Design review of a minibinder against a Zoogloea 4Fe-4S binding protein

The target was a 4Fe-4S binding protein from Zoogloea, or possibly one domain of it.

Target sequence: MLIVDDERCVHRLTTVATCHACVDSCPTGAWSLKADGLEFEPGQCDGCGLCVPACPTGALALAQPPELPLHRGTLDLACERTTGPGIRLPCAHALSEARLLGLQRNGLRRLIVRTGDCSACPRGTAVRLPERVDAVNRVLQRAGAATISLMAADEALATEPPRRGFLAGLLARPAALLSTTPPPEPDTRRAALQGLAARGVRSGLWAVELDAQRCDGCALCARLCPEGAIDWLEGDREAGLCLHMERCVGCGICVDACAQQALKPGKAGCGAPGAVFRQANCSACGARFRHLGTTAPRHCPVCRTRTRRPDRLVVD

Starting binder sequence: DRREAFQERYEHIKERARRYYEKKGYTPDEVEHLVNYIFGYRFGEFYKELLTMSDEELDAFFESLA

All structures and outcomes here were computed predictions, not measurements, and real binding may differ.

Round 1 tried Q7N, which presumably made the binder inferior to the starting design in predicted binding. In the binder's first helix, Q7 had rested against target A259 and hydrogen-bonded to its backbone. Asparagine is one carbon shorter and may have fallen short of that bond, but the variant could not be placed reliably. The starting design remained the incumbent.

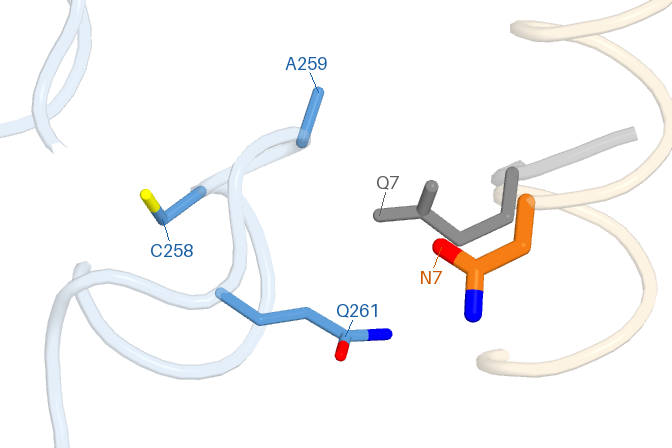
Q7N is shown near target C258, A259 and Q261, with the old side chain gray, the new one orange and target residues blue. In every panel, a dashed line is a polar contact in that particular model; the text goes by what most predictions agree on, which may be fewer bonds.

Following R3K in round 2, predicted binding was essentially unaltered, and the incumbent stayed. Lysine kept this first-helix position's hydrogen bond to the backbone of target V255 but lost arginine's packing against V255 and D256. Binder Y47 gained contact with target L224, perhaps offsetting the loss.

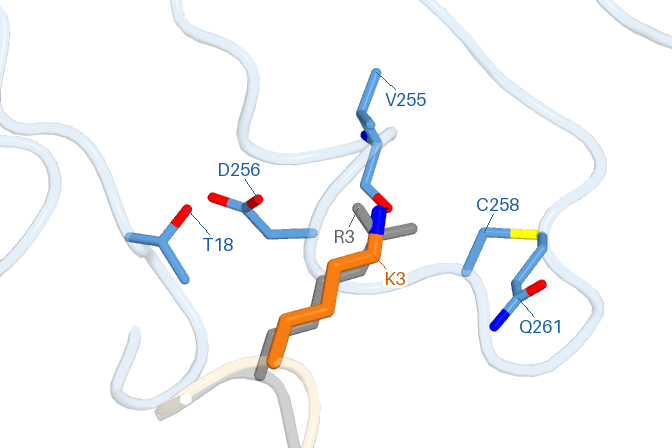
R3K is shown with target V255, D256 and C258.

With R3Y in round 3, the modelled complex seemed more loosely bound. Tyrosine still lay against target D256 but hydrogen-bonded to Q261 instead of V255, and binder Q7 lost its bond to target A259. The rigid ring may have disturbed these backbone bonds, and it was not kept.

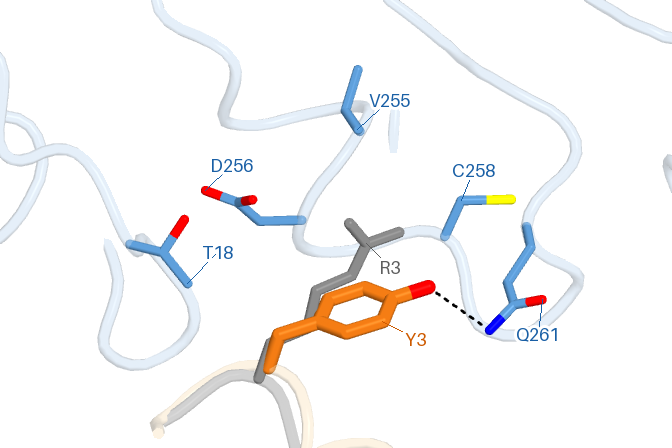
R3Y is shown with target V255, D256 and Q261.

Y47M, in round 4, appeared detrimental to predicted binding and was dropped. Y47, in the binder's second helix, had leaned on target L220. A flexible methionine may have covered that leucine less well than a broad ring, although no dependable arrangement emerged to confirm this.

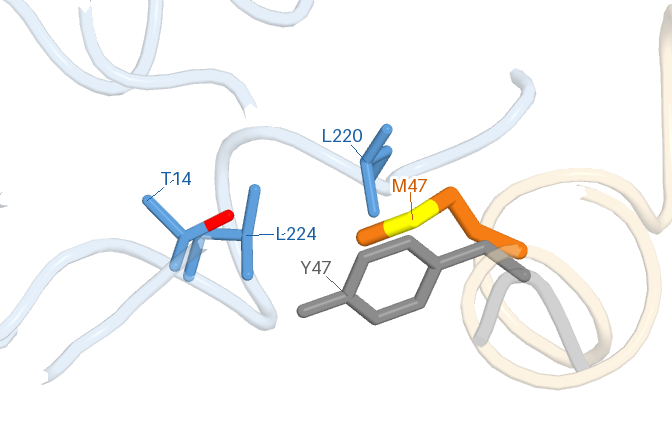
Y47M is shown with target T14, L220 and L224.

The short version for R3M+K14E in round 5 was likely much worse binding, with no trustworthy placement predicted. In the first helix, R3 had engaged target V255 and D256, while K14 only grazed target Q260. The pair made the binder more negative near acidic D256, a possible cause, but neither replacement was tested alone. Both were discarded.

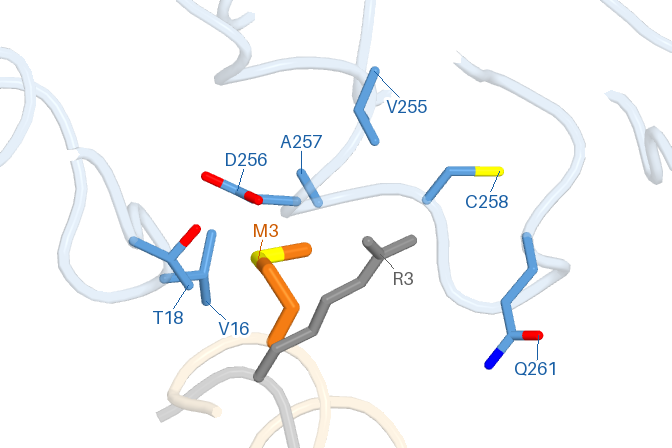
R3M, laid onto the earlier design's pose, is shown with target V255, D256 and Q261.

Q7K+Y41L+G44A, applied in round 6, yielded a looser predicted binder and was set aside. K7 lost glutamine's bond to target A259. In the second helix, L41 met target F289 where tyrosine had covered R288 and R290. A44 turned glycine's slight contacts into packing against target A219 and L220 and a backbone bond to R223, and binder Y10 gained a bond to target D216. The losses apparently outweighed the gains, though no single replacement could be blamed.

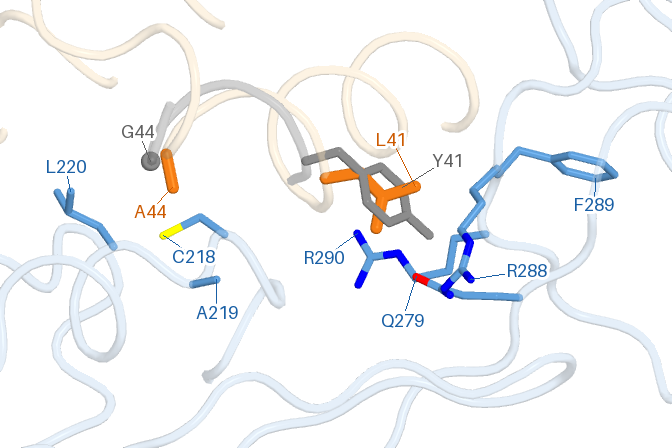
Y41L+G44A is shown with target A219, L220, R288, F289 and R290.

In terms of predicted binding, Y26L in round 7 presumably made the binder superior to the incumbent, and it was carried forward. In this binder loop, tyrosine had only brushed target R309, whereas leucine settled against T305 on a target helix, suggesting that the smaller side chain fitted better. Binder Y41 also gained contact with target W232, while binder G40 lost its backbone bond to target R290.

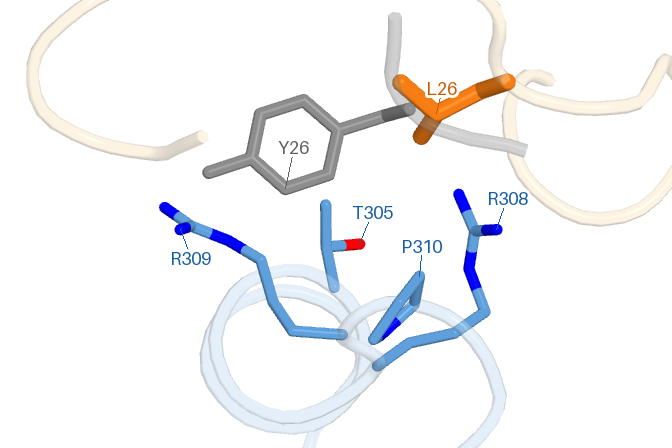
Y26L is shown with target T305, R308 and R309.

Following F6Y in round 8, computed binding was enhanced, giving a new incumbent. The first-helix phenylalanine had contacted target V16, A257 and A259. Tyrosine held on to V16 and A257 and added a hydrogen bond to the A257 backbone. Its hydroxyl probably supplied the gain, which came even though binder R3 lost its bond to target V255 and binder Y41 left target W232.

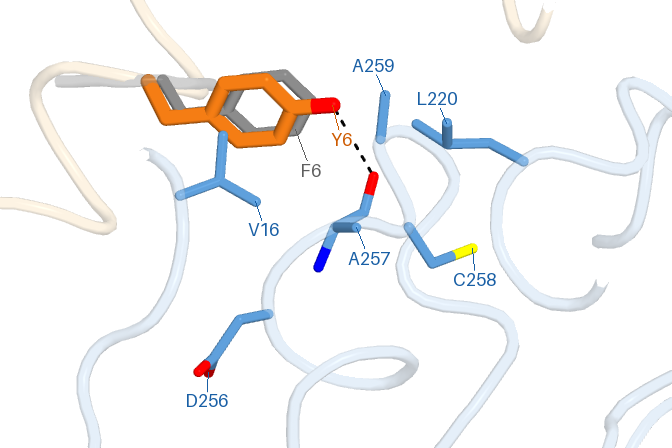
F6Y is shown with target V16, A257 and A259.

With K24R+E30Y+F39T in round 9, the modelled complex seemed far more loosely bound, and the incumbent stood. Binder position 24 had no steady target contact with either residue. In the second helix, Y30 traded glutamate's salt bridge with target R309 for a glancing touch on V302, and position 39 stayed marginal near target D216. The binder shifted, separating its Q7, L26 and L34 from their packing partners, target A259, T305 and P301. The broken charge pair was a plausible but unisolated cause.

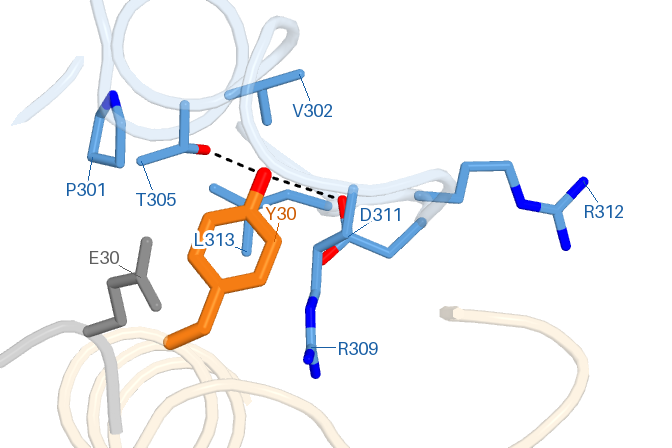
E30Y is shown with target V302, T305 and R309.

H33N+G40N+A66N, in round 10, appeared beneficial to predicted binding, and all three entered the incumbent. Binder position 33 remained at the fringe of target P301. N40 lay against target R290, giving up glycine's backbone bond with C218. At the binder's end, where alanine had skimmed target R306, N66 bonded to it through its backbone and met L313. Binder Y21 and L26 reached target L313 and R312, and binder Y47 bonded to target T14, though binder Q7 lost its packing. This round alone could not divide the credit.

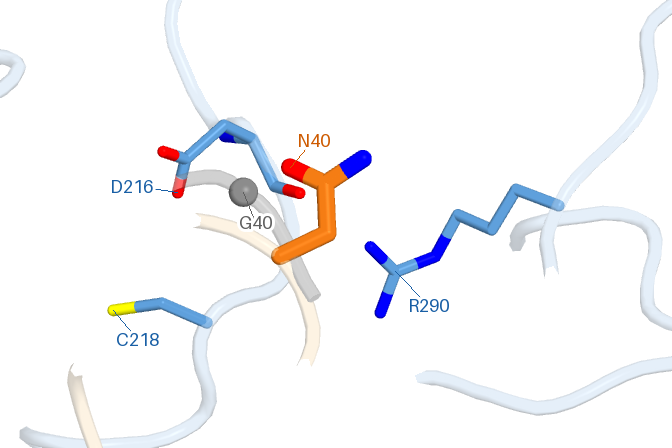
G40N is shown with target D216, C218 and R290.

For G25Q+N33K in round 11, the prediction in brief was likely much worse binding, and neither was kept. Binder G25 had lightly touched target R309 and R312, as had binder N33 with target P301 and R304. The variant had no reliable placement. The loop may have needed glycine's flexibility, or lysine may have been repelled by R304.

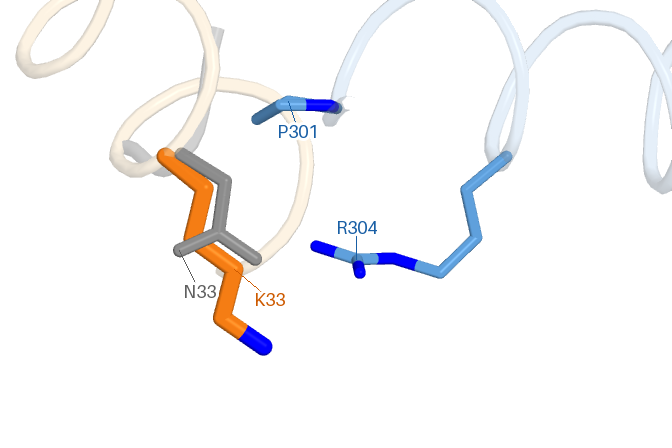
N33K, laid onto the earlier design's pose, is shown with target P301 and R304.

Y41E, applied in round 12, yielded a looser binder in the model and was rejected. Glutamate retained tyrosine's contacts with target F289 and R290 but lost Q279 and R288. Binder N40 gained a backbone bond with target C218, while binder Y21 left target L313 and binder L26 left target R309 and R312. Even beside arginines, a broad ring seemed more useful than an opposite charge.

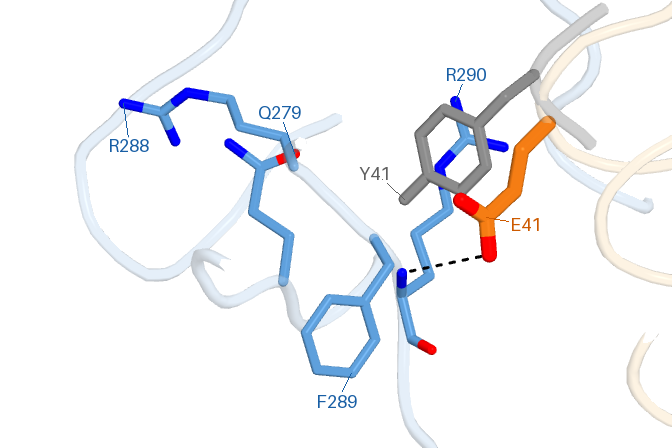
Y41E is shown with target Q279, R288, F289 and R290.

As for predicted binding, F43Y in round 13 presumably left the binder on par with the incumbent, which was retained. The second-helix phenylalanine had packed against target L220, which tyrosine scarcely reached. The same binder Y21 and L26 contacts disappeared as in round 12, so their loss was apparently not always costly. The contacts did not explain the tie.

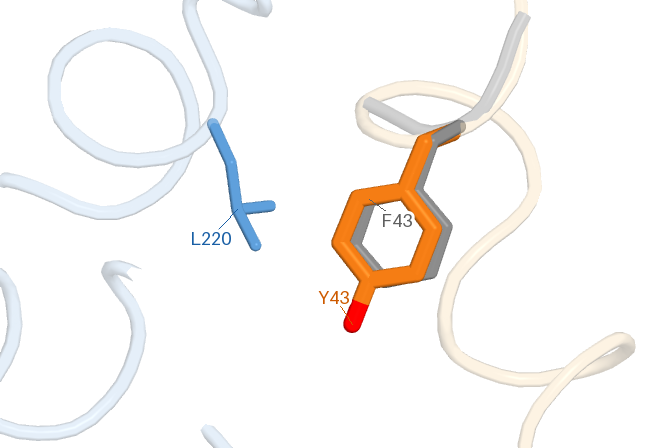
F43Y is shown with target L220.

Following R3Q+L65Q in round 14, predicted binding was enhanced, and the pair was carried forward. R3 had by then been bonded to the backbone of target D256 and C258, whereas Q3 merely grazed T18 and D256. Position 65, in the binder's third helix, hardly met target V302 before or after. The contacts explained neither the gain nor which replacement produced it.

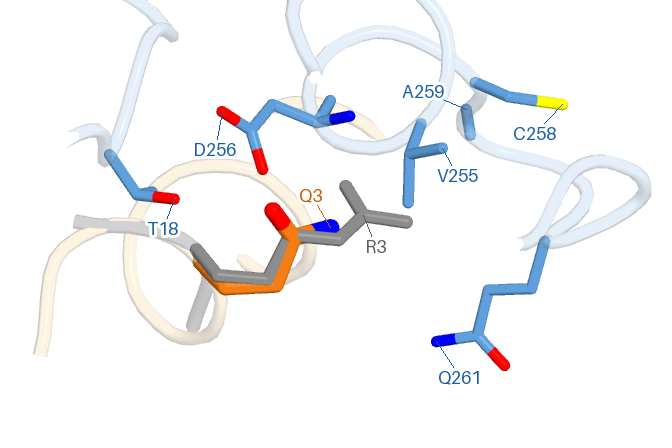
R3Q is shown with target T18, D256 and C258.

With N40G in round 15, the modelled complex seemed far more loosely bound, so asparagine stayed. Glycine gave up the packing and backbone bond with target R290, leaving only faint contacts, and the binder's Y21 and L26 contacts slipped again. Binder G25 gained a bond to target R309, and binder F43 packed against target C218 and L220, without compensating. This reversal isolated N40 as important in the incumbent, probably as an anchor on R290.

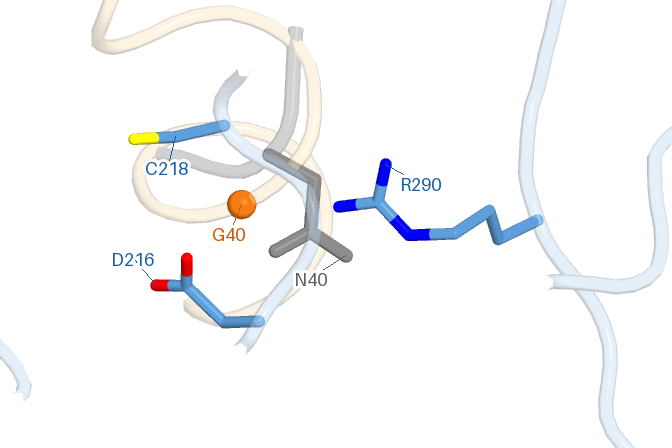
N40G is shown with target D216, C218 and R290.

N40G+G44E, in round 16, appeared severely detrimental to predicted binding and was discarded. Binder N40 had held target R290, and binder G44 had just reached target C218, L220 and R223, but the variant could not be placed with confidence. Glutamate may have been crowded there, although N40G alone had already caused a large loss.

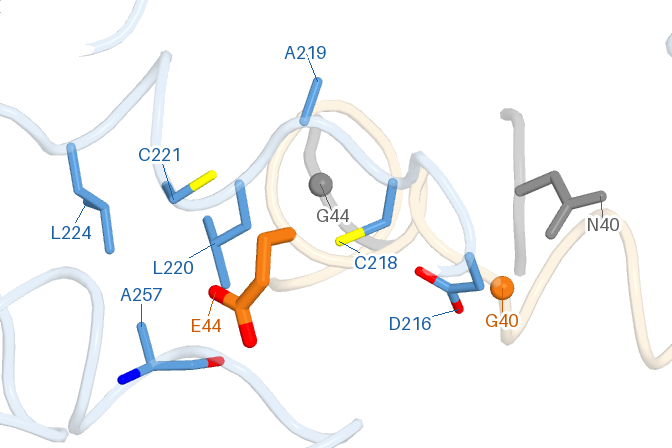
N40G+G44E, laid onto the earlier design's pose, is shown with target D216, C218 and L220.

F43W, applied in round 17, yielded a looser predicted binder and was not adopted. In this incumbent, phenylalanine only brushed target L220. Tryptophan pressed against target C218, and binder Y41 gained a bond to the backbone of target F289. However, binder N40 lost its bond to target R290 and binder E45 left target R223, suggesting that the larger ring unsettled its neighbours.

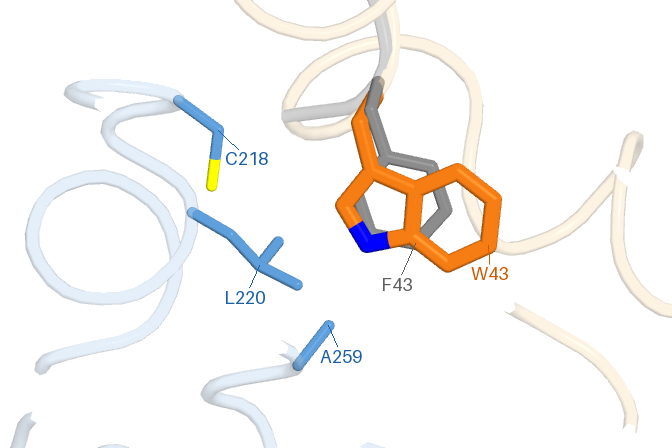
F43W is shown with target C218, L220 and A259.

The best design overall came from round 14 and carried R3Q+F6Y+Y26L+H33N+G40N+L65Q+A66N. It was predicted to bind far better than the start, with a confidently modelled interface.

Final binder sequence: DRQEAYQERYEHIKERARRYYEKKGLTPDEVENLVNYIFNYRFGEFYKELLTMSDEELDAFFESQN

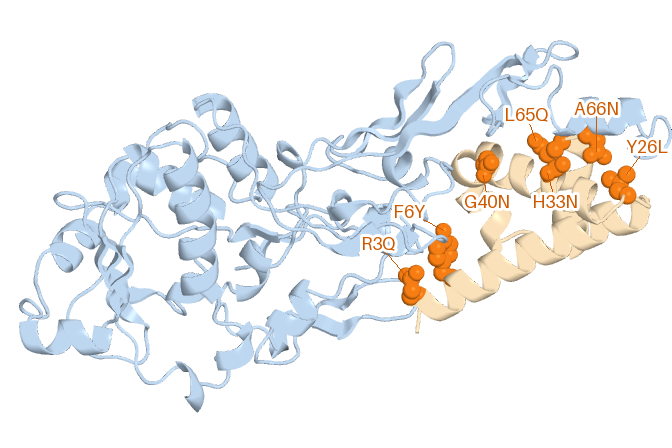
The whole final complex is shown with the target pale blue, the binder pale orange and side chains that differ from the start as orange spheres.

The predictions favored a first helix that hydrogen-bonded to the target's backbone: binder R2 to target A17, K34 and A35, binder Y6 to target A257, and binder Q7 to target A259, with binder Y10 packed alongside. In the second helix, they favored asparagine at 40 against target R290, tyrosine at 41 across target Q279 and R288 to R290, and tyrosine at 47 over target L220 and L224. Binder L34 and Y37 covered target P301 and V302. Nearby, the preferred design placed leucine at 26 against target T305, glutamate at 30 opposite target R309, and asparagine at 66 beside target R306 and L313.

The predictions argued against shortening binder Q7, removing the rings at 41 or 47, or placing tyrosine at 3, glycine at 40 or tryptophan at 43. Replacements of binder K14, G25 and E30, and lysine at 33, also warranted caution, though they fared poorly only in combinations.